# A nanobody against a bacterial tRNA methyltransferase

The target was a bacterial protein annotated as a tRNA (guanine-N(7)-)-methyltransferase. Its binding site combined two helical stretches, one near the N-terminus and one toward the C-terminus, with nearby loops and strands.

Target sequence: MDSRETAPSPERNKQPILEVLARVLPPRGLVLEIGSGTGQHVAHFARALPALTFQPSEMDVERHASIEAWVAEGNLSNVKPPLAIDVTKHPWPVSAADAVVCINVIHISPWEATLALMAGAGRILPAGGVLVTYGPYMRGGAHTSQSNDAFDASLRARNPLWGVRDMDKVAEVAGNEGLALEKAVPMPANNFTLVWRKPHP

Starting nanobody: QVQLQESGGGLVQAGGSLRLSCAASAALSSFVFTGWYRQAPGKERAAAAAAADNGGTYAADSVKGRFTISRDNAKNTVYLQMNSLKPEDTAVYYCAAGYDIGGPYDYWGQGTQVTVSS

Predicted starting complex, target first:
Amino acid sequence: MDSRETAPSPERNKQPILEVLARVLPPRGLVLEIGSGTGQHVAHFARALPALTFQPSEMDVERHASIEAWVAEGNLSNVKPPLAIDVTKHPWPVSAADAVVCINVIHISPWEATLALMAGAGRILPAGGVLVTYGPYMRGGAHTSQSNDAFDASLRARNPLWGVRDMDKVAEVAGNEGLALEKAVPMPANNFTLVWRKPHP
Amino acid sequence: QVQLQESGGGLVQAGGSLRLSCAASAALSSFVFTGWYRQAPGKERAAAAAAADNGGTYAADSVKGRFTISRDNAKNTVYLQMNSLKPEDTAVYYCAAGYDIGGPYDYWGQGTQVTVSS
Repeated sequence: MDSRETAPSPERNKQPILEVLARVLPPRGLVLEIGSGTGQHVAHFARALPALTFQPSEMDVERHASIEAWVAEGNLSNVKPPLAIDVTKHPWPVSAADAVVCINVIHISPWEATLALMAGAGRILPAGGVLVTYGPYMRGGAHTSQSNDAFDASLRARNPLWGVRDMDKVAEVAGNEGLALEKAVPMPANNFTLVWRKPHP
Repeated sequence: QVQLQESGGGLVQAGGSLRLSCAASAALSSFVFTGWYRQAPGKERAAAAAAADNGGTYAADSVKGRFTISRDNAKNTVYLQMNSLKPEDTAVYYCAAGYDIGGPYDYWGQGTQVTVSS
């Protein structure tokens, strides 16, 4: 029985995101994924980056079977079993990781989740460690495209606390937790991959 | 290949009402998001109203209380009920739909003109 769930956006964006990860992730170590969803991303990344160990996590435990099915289909030995992580519940069950990856969570969650993500990542990353986030963002108080304006309305329909966030405001929150925006990489579909670095002392 | 077809536009006097329809060639239950967007002359396209698969809705401040989005799954149709129309509501109205919470709208209609005379 194939328990793999699929969604269109991971299929469109997994390869462009991987290209950034390959440049910014450490050569080996533990990568925590927050909001692993269907598991399409973590399976794709783990296949391409075999020297890293991936820790998927998803607060909706009903999605864990899909994550496991994607990992099993790939015969991936560098992926740990999924954890149930609610980003807002500290401490996280992972106390240290060399990198954190968080795809399509910031805009599909209340603002409190962004605060908690930055606090948790700031706590568990070593000096020089990286947090990578992906999604649509505003810049300087403005949407970067009309399609993101339309998408923002849809998110607010689903939950009035959701929405496209301003990367300048996210950077302020990240800075309070010791994370600096190092790169903002433009991506297809008017999205960004943002690279946040915990600096070396 | 999903097709969206708007209908119900036209000329109406200020204070009047119109109902726009958006017929989808795929089951509405397959969409996470549906919505109505409008482009007034010389302006950028902006959201008027949106609906999510959980029953939640959004309406822009300029139309809140006057416009209501709804859907009829049996007819595969999304509606926009527009009441108390103003000349400022004059625009081309577009229907849109998307399958995925993590991405932008995948499909857009061709638009229907609404003209509100004073």

All structures and binding effects here came from calculation rather than experiment. Numbering was sequential along each chain, without an antibody numbering scheme. Each variant edited the incumbent, the best nanobody so far, and was compared with it.

## The CDR3 loop and CDR2 flank

The first variant combined p.Gly102Phe and p.Tyr105Phe in CDR3. Gly102 had made a backbone hydrogen bond to target Asn104, while Tyr105 had rested on target Ala150 and Ser154, hydrogen-bonding to the serine. The result was a predicted gain, and both edits were kept. Phe102 packed against target Ser9, Asn104 and Ile108, and Phe105 retained only Ala150. Burying a side chain where glycine had none may have outweighed the lost hydrogen bonds.

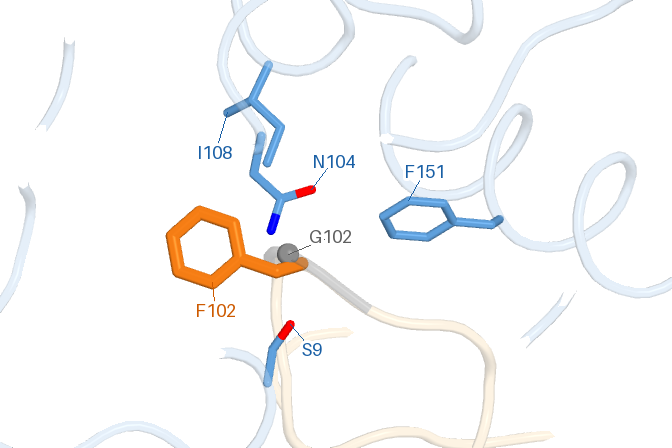
The p.Gly102Phe edit beside target Ser9, Asn104, Ile108 and Phe151, with the old residue gray, the new one orange and the target blue. Throughout, dashed lines are the polar contacts of just the one model drawn; the description keeps to bonds found in a majority of the models.

Next came p.Tyr58Trp and p.Gly103Glu. Tyr58 had lain against target Ala153, Arg156 and Ala157, and Gly103 had only grazed target Arg12 and Phe151. Predicted affinity rose, making this variant the incumbent. Trp58 covered the same patch, while Glu103 gained a salt bridge to Arg12, a hydrogen bond to target Asn13 and packing on Ser9. The charge pairing was a plausible cause, though the broader ring could also have helped.

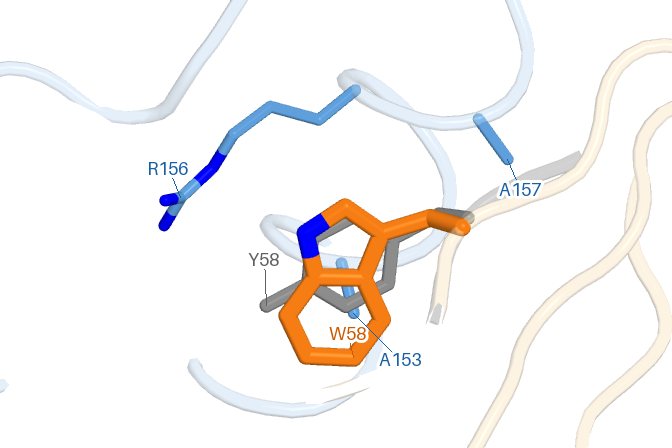
The p.Tyr58Trp edit with target Ala153, Arg156 and Ala157.

The edits p.Ile101Thr and p.Phe105Tyr changed an isoleucine touching target Arg158 and Trp162 and a phenylalanine then touching Ala150 and Ser154. Together they were predicted to diminish binding sharply. Tyr105 recovered its hydrogen bond to Ser154, but Thr101 lost Arg158, and binder Asp100 lost its salt bridge to target Arg12. Threonine may have been too short and polar to cover the arginine's aliphatic stem.

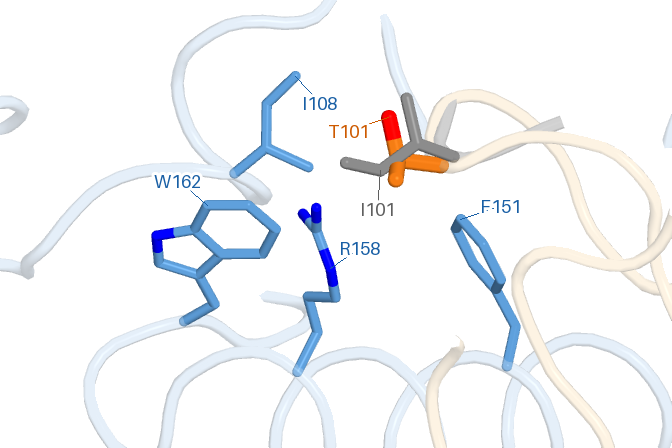
The p.Ile101Thr edit with target Ile108, Phe151, Arg158 and Trp162.

## The helix face around target Arg158

Another variant paired p.Phe33Ala with p.Trp58Gly. Phe33, in CDR1, had contacted target Phe151, Ser154, Leu155 and Arg158, while Trp58 had covered Ala153, Arg156 and Ala157. A large predicted loss followed. The nanobody could not be placed reliably, probably because both rings had supplied much of the packing on this helix.

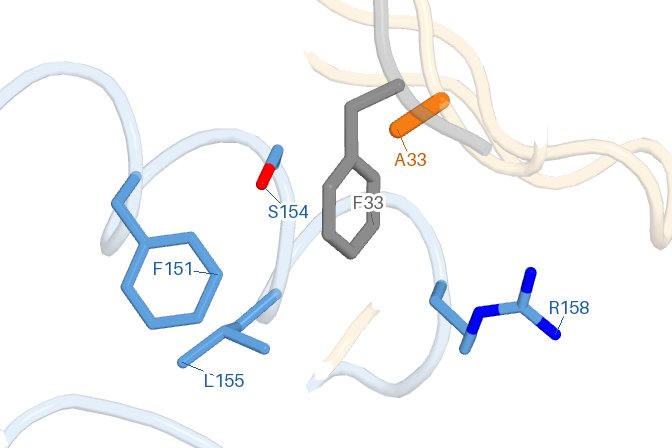
The p.Phe33Ala edit with target Phe151, Ser154, Leu155 and Arg158.

The set p.Ala50Gly, p.Asp53Lys, p.Trp58Met and p.Phe105Val came next. Ala50 and Trp58 had shared target Ala153, Asp53 had formed a salt bridge with Arg158, and Phe105 had touched Ala150 and Ser154. This variant was expected to be a much weaker binder. Its binding geometry was uncertain; lysine facing arginine and reduced packing were both possible causes.

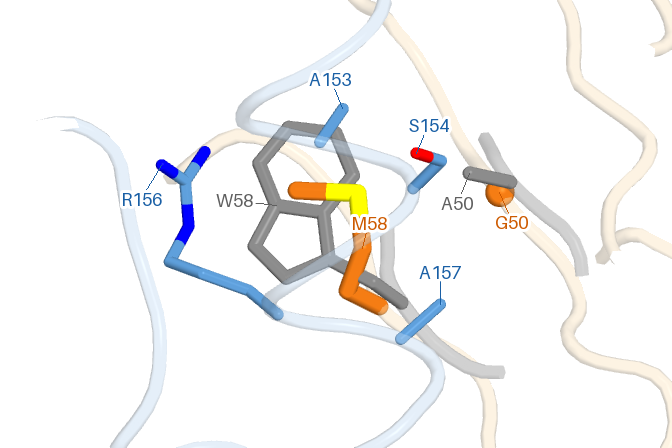
The p.Trp58Met and p.Ala50Gly edits with target Ala153, Ser154, Arg156 and Ala157.

With p.Asn54Leu and p.Asp100Phe, polar residues became hydrophobic. Asn54 had hydrogen-bonded to the backbone of target Arg158, and Asp100 had bonded to Ser9 and paired with Arg12. Predicted affinity fell steeply. No dependable arrangement emerged, perhaps because neither new side chain could supply those polar interactions.

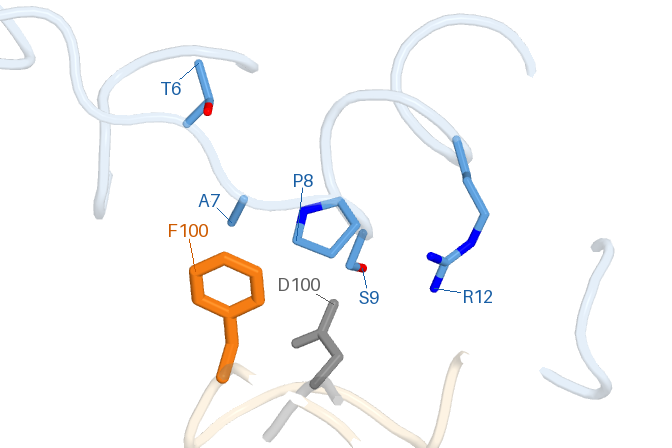
The p.Asp100Phe edit with target Pro8, Ser9 and Arg12.

The following variant carried p.Phe33Gln, p.Asn54Glu, p.Trp58Met and p.Phe105Leu. The three aromatics had lined the target helix from Ala150 to Arg158, where Asn54 held the backbone. The combination was expected to reduce affinity greatly. Glu54 formed a salt bridge with Arg158 and Met58 kept the tryptophan's partners, but Gln33 touched only Ser154 and Leu105 had no lasting contact. The added charge pair apparently could not offset the thinner packing.

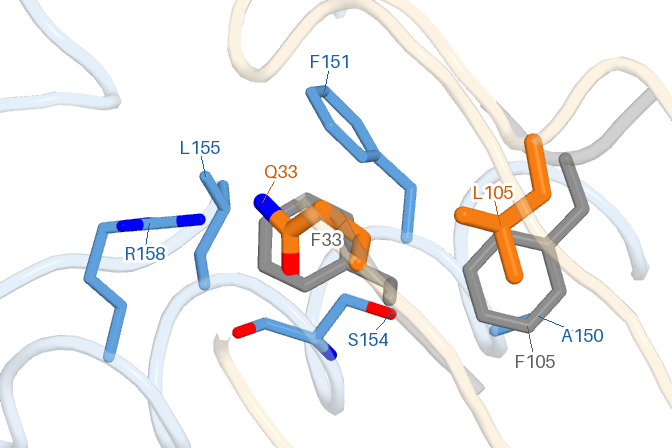
The p.Phe33Gln and p.Phe105Leu edits with target Ala150, Phe151, Ser154, Leu155 and Arg158.

On its own, p.Ala52Gly removed a methyl group that had sat against target Ala157 and Arg158. The predicted loss was large. The model gave no trustworthy complex, suggesting that the methyl filled a snug space or that glycine loosened CDR2.

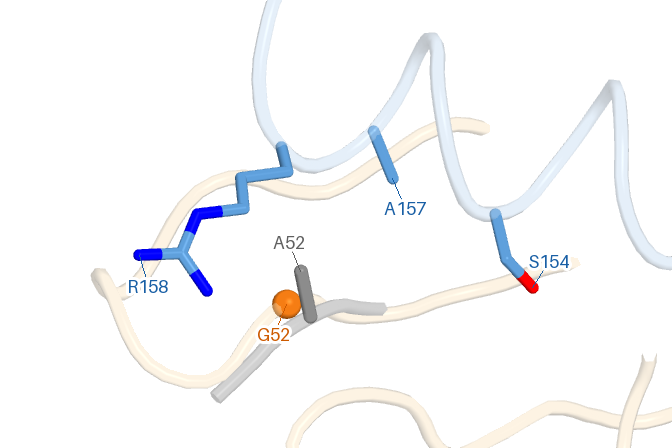
The p.Ala52Gly edit with target Ser154, Ala157 and Arg158.

Then p.Gly56Asp and p.Pro104Tyr replaced a glycine that brushed target Ala157 and a proline seated on target Ser147 and Phe151. These edits were predicted to diminish binding severely. The nanobody's position was unresolved, leaving no contacts to explain why. Glycine and proline both influence backbone shape, so either loop may have been distorted.

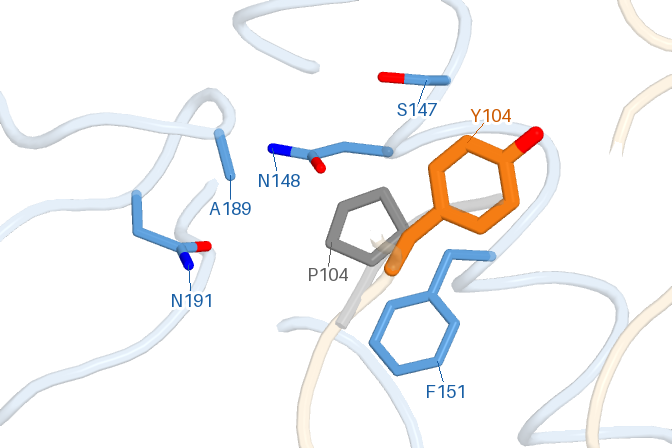
The p.Pro104Tyr edit with target Ser147, Asn148, Phe151 and Asn191.

## CDR1 and the tip of CDR3

The single edit p.Phe33Trp enlarged the ring that had met target Phe151, Ser154, Leu155 and Arg158. It was predicted to boost binding and was carried forward. Trp33 itself touched just Ala150 and Ser154. Elsewhere, binder Val32 gained a backbone hydrogen bond to Arg158, Glu103 bonded to target Asn191, and Pro104 reached target Pro136, although some other CDR3 contacts lapsed. The indole seemed to help by reseating the loops.

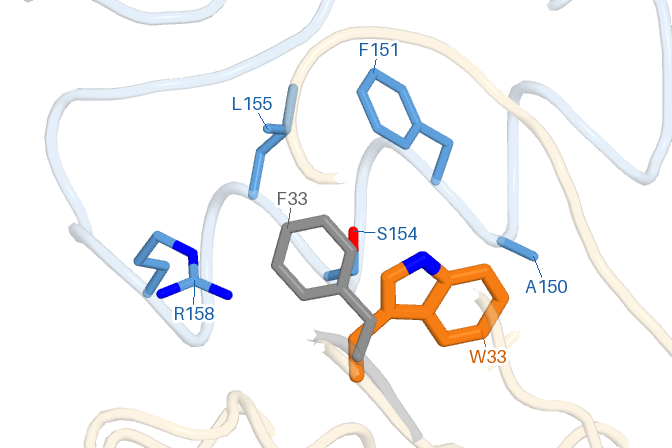
The p.Phe33Trp edit with target Ala150, Phe151, Ser154, Leu155 and Arg158.

A CDR3 variant combined p.Tyr99Asn, p.Ile101Leu, p.Phe102Glu and p.Phe105Tyr. Tyr99 had lacked a consistent partner, Ile101 had touched target Arg158, and Phe105 had shifted to Arg12. Phe102 had packed on target Asn104 and Ile108, with a backbone hydrogen bond to His107. Predicted affinity rose, and the variant became the incumbent. Asn99 remained unengaged, and the other positions kept their partners. Glu102 added a hydrogen bond to target Ser9, and Glu103 added one to target Asn104. This richer polar network may have explained the gain, though no edit was tested alone.

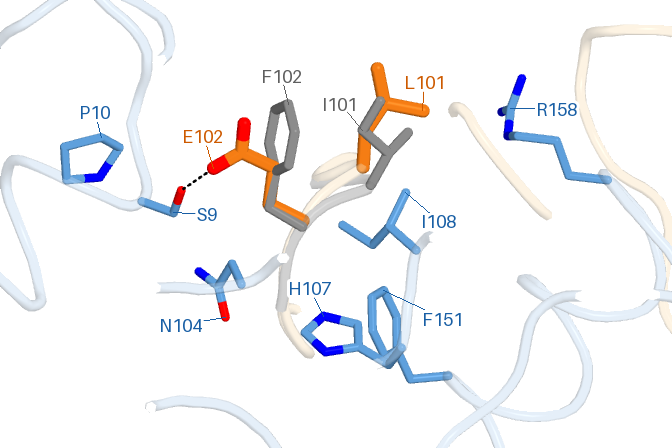
The p.Phe102Glu and p.Ile101Leu edits with target Ser9, Asn104, His107, Ile108 and Arg158.

The neighbouring edits p.Glu103Lys and p.Pro104Thr followed. Glu103 had paired with target Arg12 and hydrogen-bonded to Asn13, Asn104, Tyr134 and Asn191; Pro104 had rested on target Pro136, Asn148 and Phe151. The outcome was a large predicted loss. Lys103 turned toward Asn148, Phe151 and Ala189, Thr104 moved to Ser9 and Arg12, and binder Asp100 lost its salt bridge. Charge reversal, the missing proline or both had probably rearranged the loop.

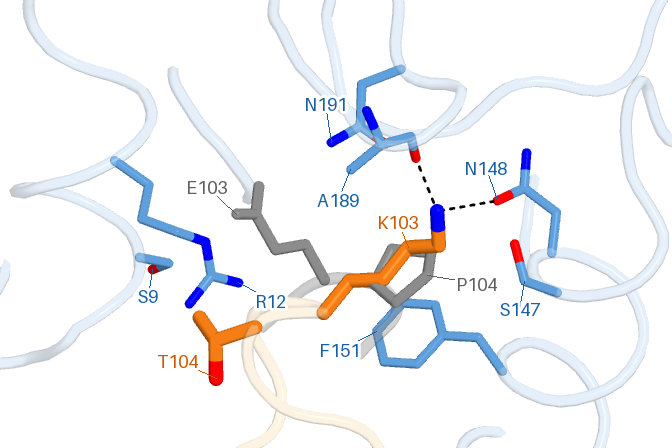
The p.Glu103Lys and p.Pro104Thr edits with target Ser9, Arg12, Asn148, Phe151 and Asn191.

In the variant with p.Trp33Phe and p.Glu102Lys, the outgoing tryptophan had touched target Ala150 and Ser154, and the glutamate had engaged Ser9, Asn104, His107 and Ile108. It was expected to be a far weaker binder. Phe33 resumed its earlier contacts, and binder Val32 lost its bond to Arg158. Lys102 kept its packing but not the Ser9 hydrogen bond. Undoing the tryptophan likely contributed, as may a positive charge near target Arg12.

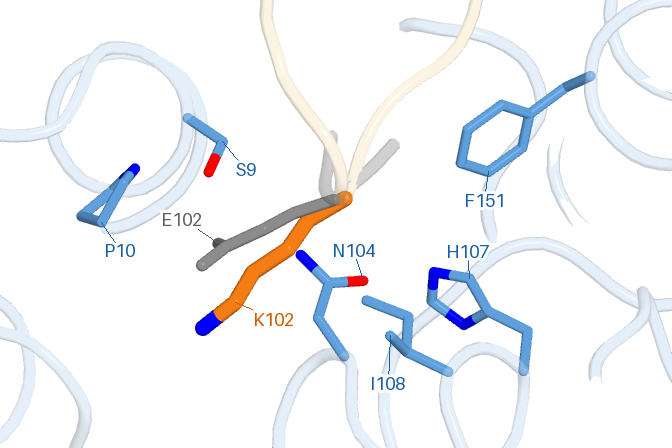
The p.Glu102Lys edit with target Ser9, Asn104, His107 and Ile108.

## The margins of the contact surface

The edit p.Ala52Gly returned alongside p.Asp106Trp. Ala52 had still packed on target Ala157 and Arg158, and Asp106 had hydrogen-bonded to Ser147. Predicted affinity fell markedly. Trp106 spread over Ser147, Ala150 and Phe151 without that bond, while Gly52 hardly reached its partners. The glycine had already been costly alone, so the tryptophan's own effect remained unclear.

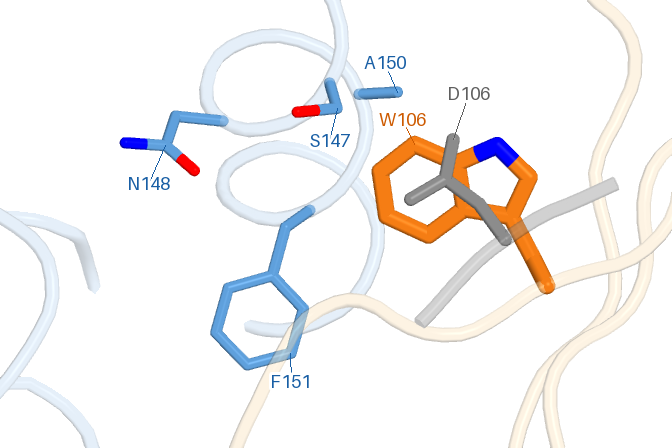
The p.Asp106Trp edit with target Ser147, Asn148, Ala150 and Phe151.

A further variant joined p.Trp33Ser, p.Asp53Tyr, p.Thr57Met and p.Asp100Tyr. Trp33 had covered target Ala150 and Ser154, Thr57 had skimmed Ala157, and the aspartates had paired with Arg158 and Arg12, respectively. The edits were expected to reduce affinity substantially. No credible binding mode was found, plausibly because the indole and both salt bridges went together.

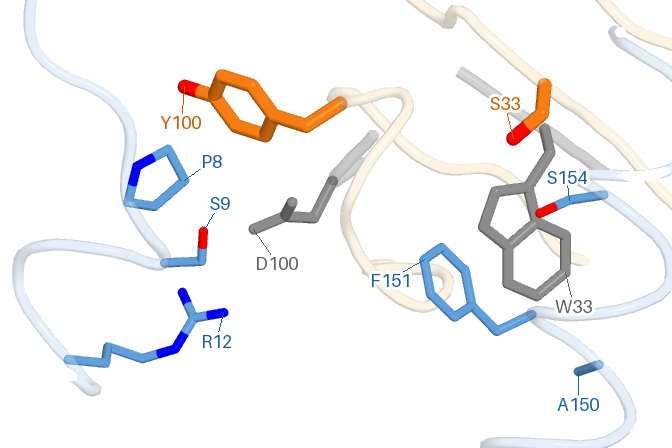
The p.Asp100Tyr and p.Trp33Ser edits with target Ser9, Arg12, Ala150 and Ser154.

## What the predictions favored

The best design overall was the incumbent that introduced Glu102. It was expected to be a much stronger binder than the start, and its interface was modelled with confidence. Its retained changes were p.Phe33Trp, p.Tyr58Trp, p.Tyr99Asn, p.Ile101Leu, p.Gly102Glu and p.Gly103Glu, with position 105 back to tyrosine.

Final nanobody: QVQLQESGGGLVQAGGSLRLSCAASAALSSFVWTGWYRQAPGKERAAAAAAADNGGTWAADSVKGRFTISRDNAKNTVYLQMNSLKPEDTAVYYCAAGNDLEEPYDYWGQGTQVTVSS

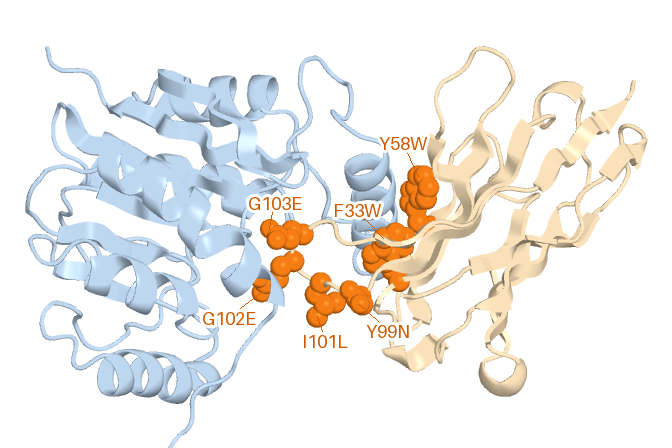
The final complex, with the target pale blue, the binder pale orange and side chains that differ from the start as orange spheres.

Along the target helix from Ala150 to Arg158, the predictions favored broad aromatics at binder positions 33 and 58, with alanine at 52. Around target Arg158, they favored the charge of Asp53, the hydrogen bond of Asn54 and an aliphatic leucine or isoleucine at 101.

Near target Ser9 and Arg12, they favored an acidic CDR3 with Asp100, Glu102 and Glu103, followed by Pro104 against target Phe151. Position 105 accommodated either tyrosine or phenylalanine.

The clearest edit to avoid was glycine at 52. With less certainty, because the edits came in groups, the predictions also disfavored non-aromatic residues at 33, 58 and 105, replacement of Pro104, and lysines or aromatics in place of the acids facing the target's arginines.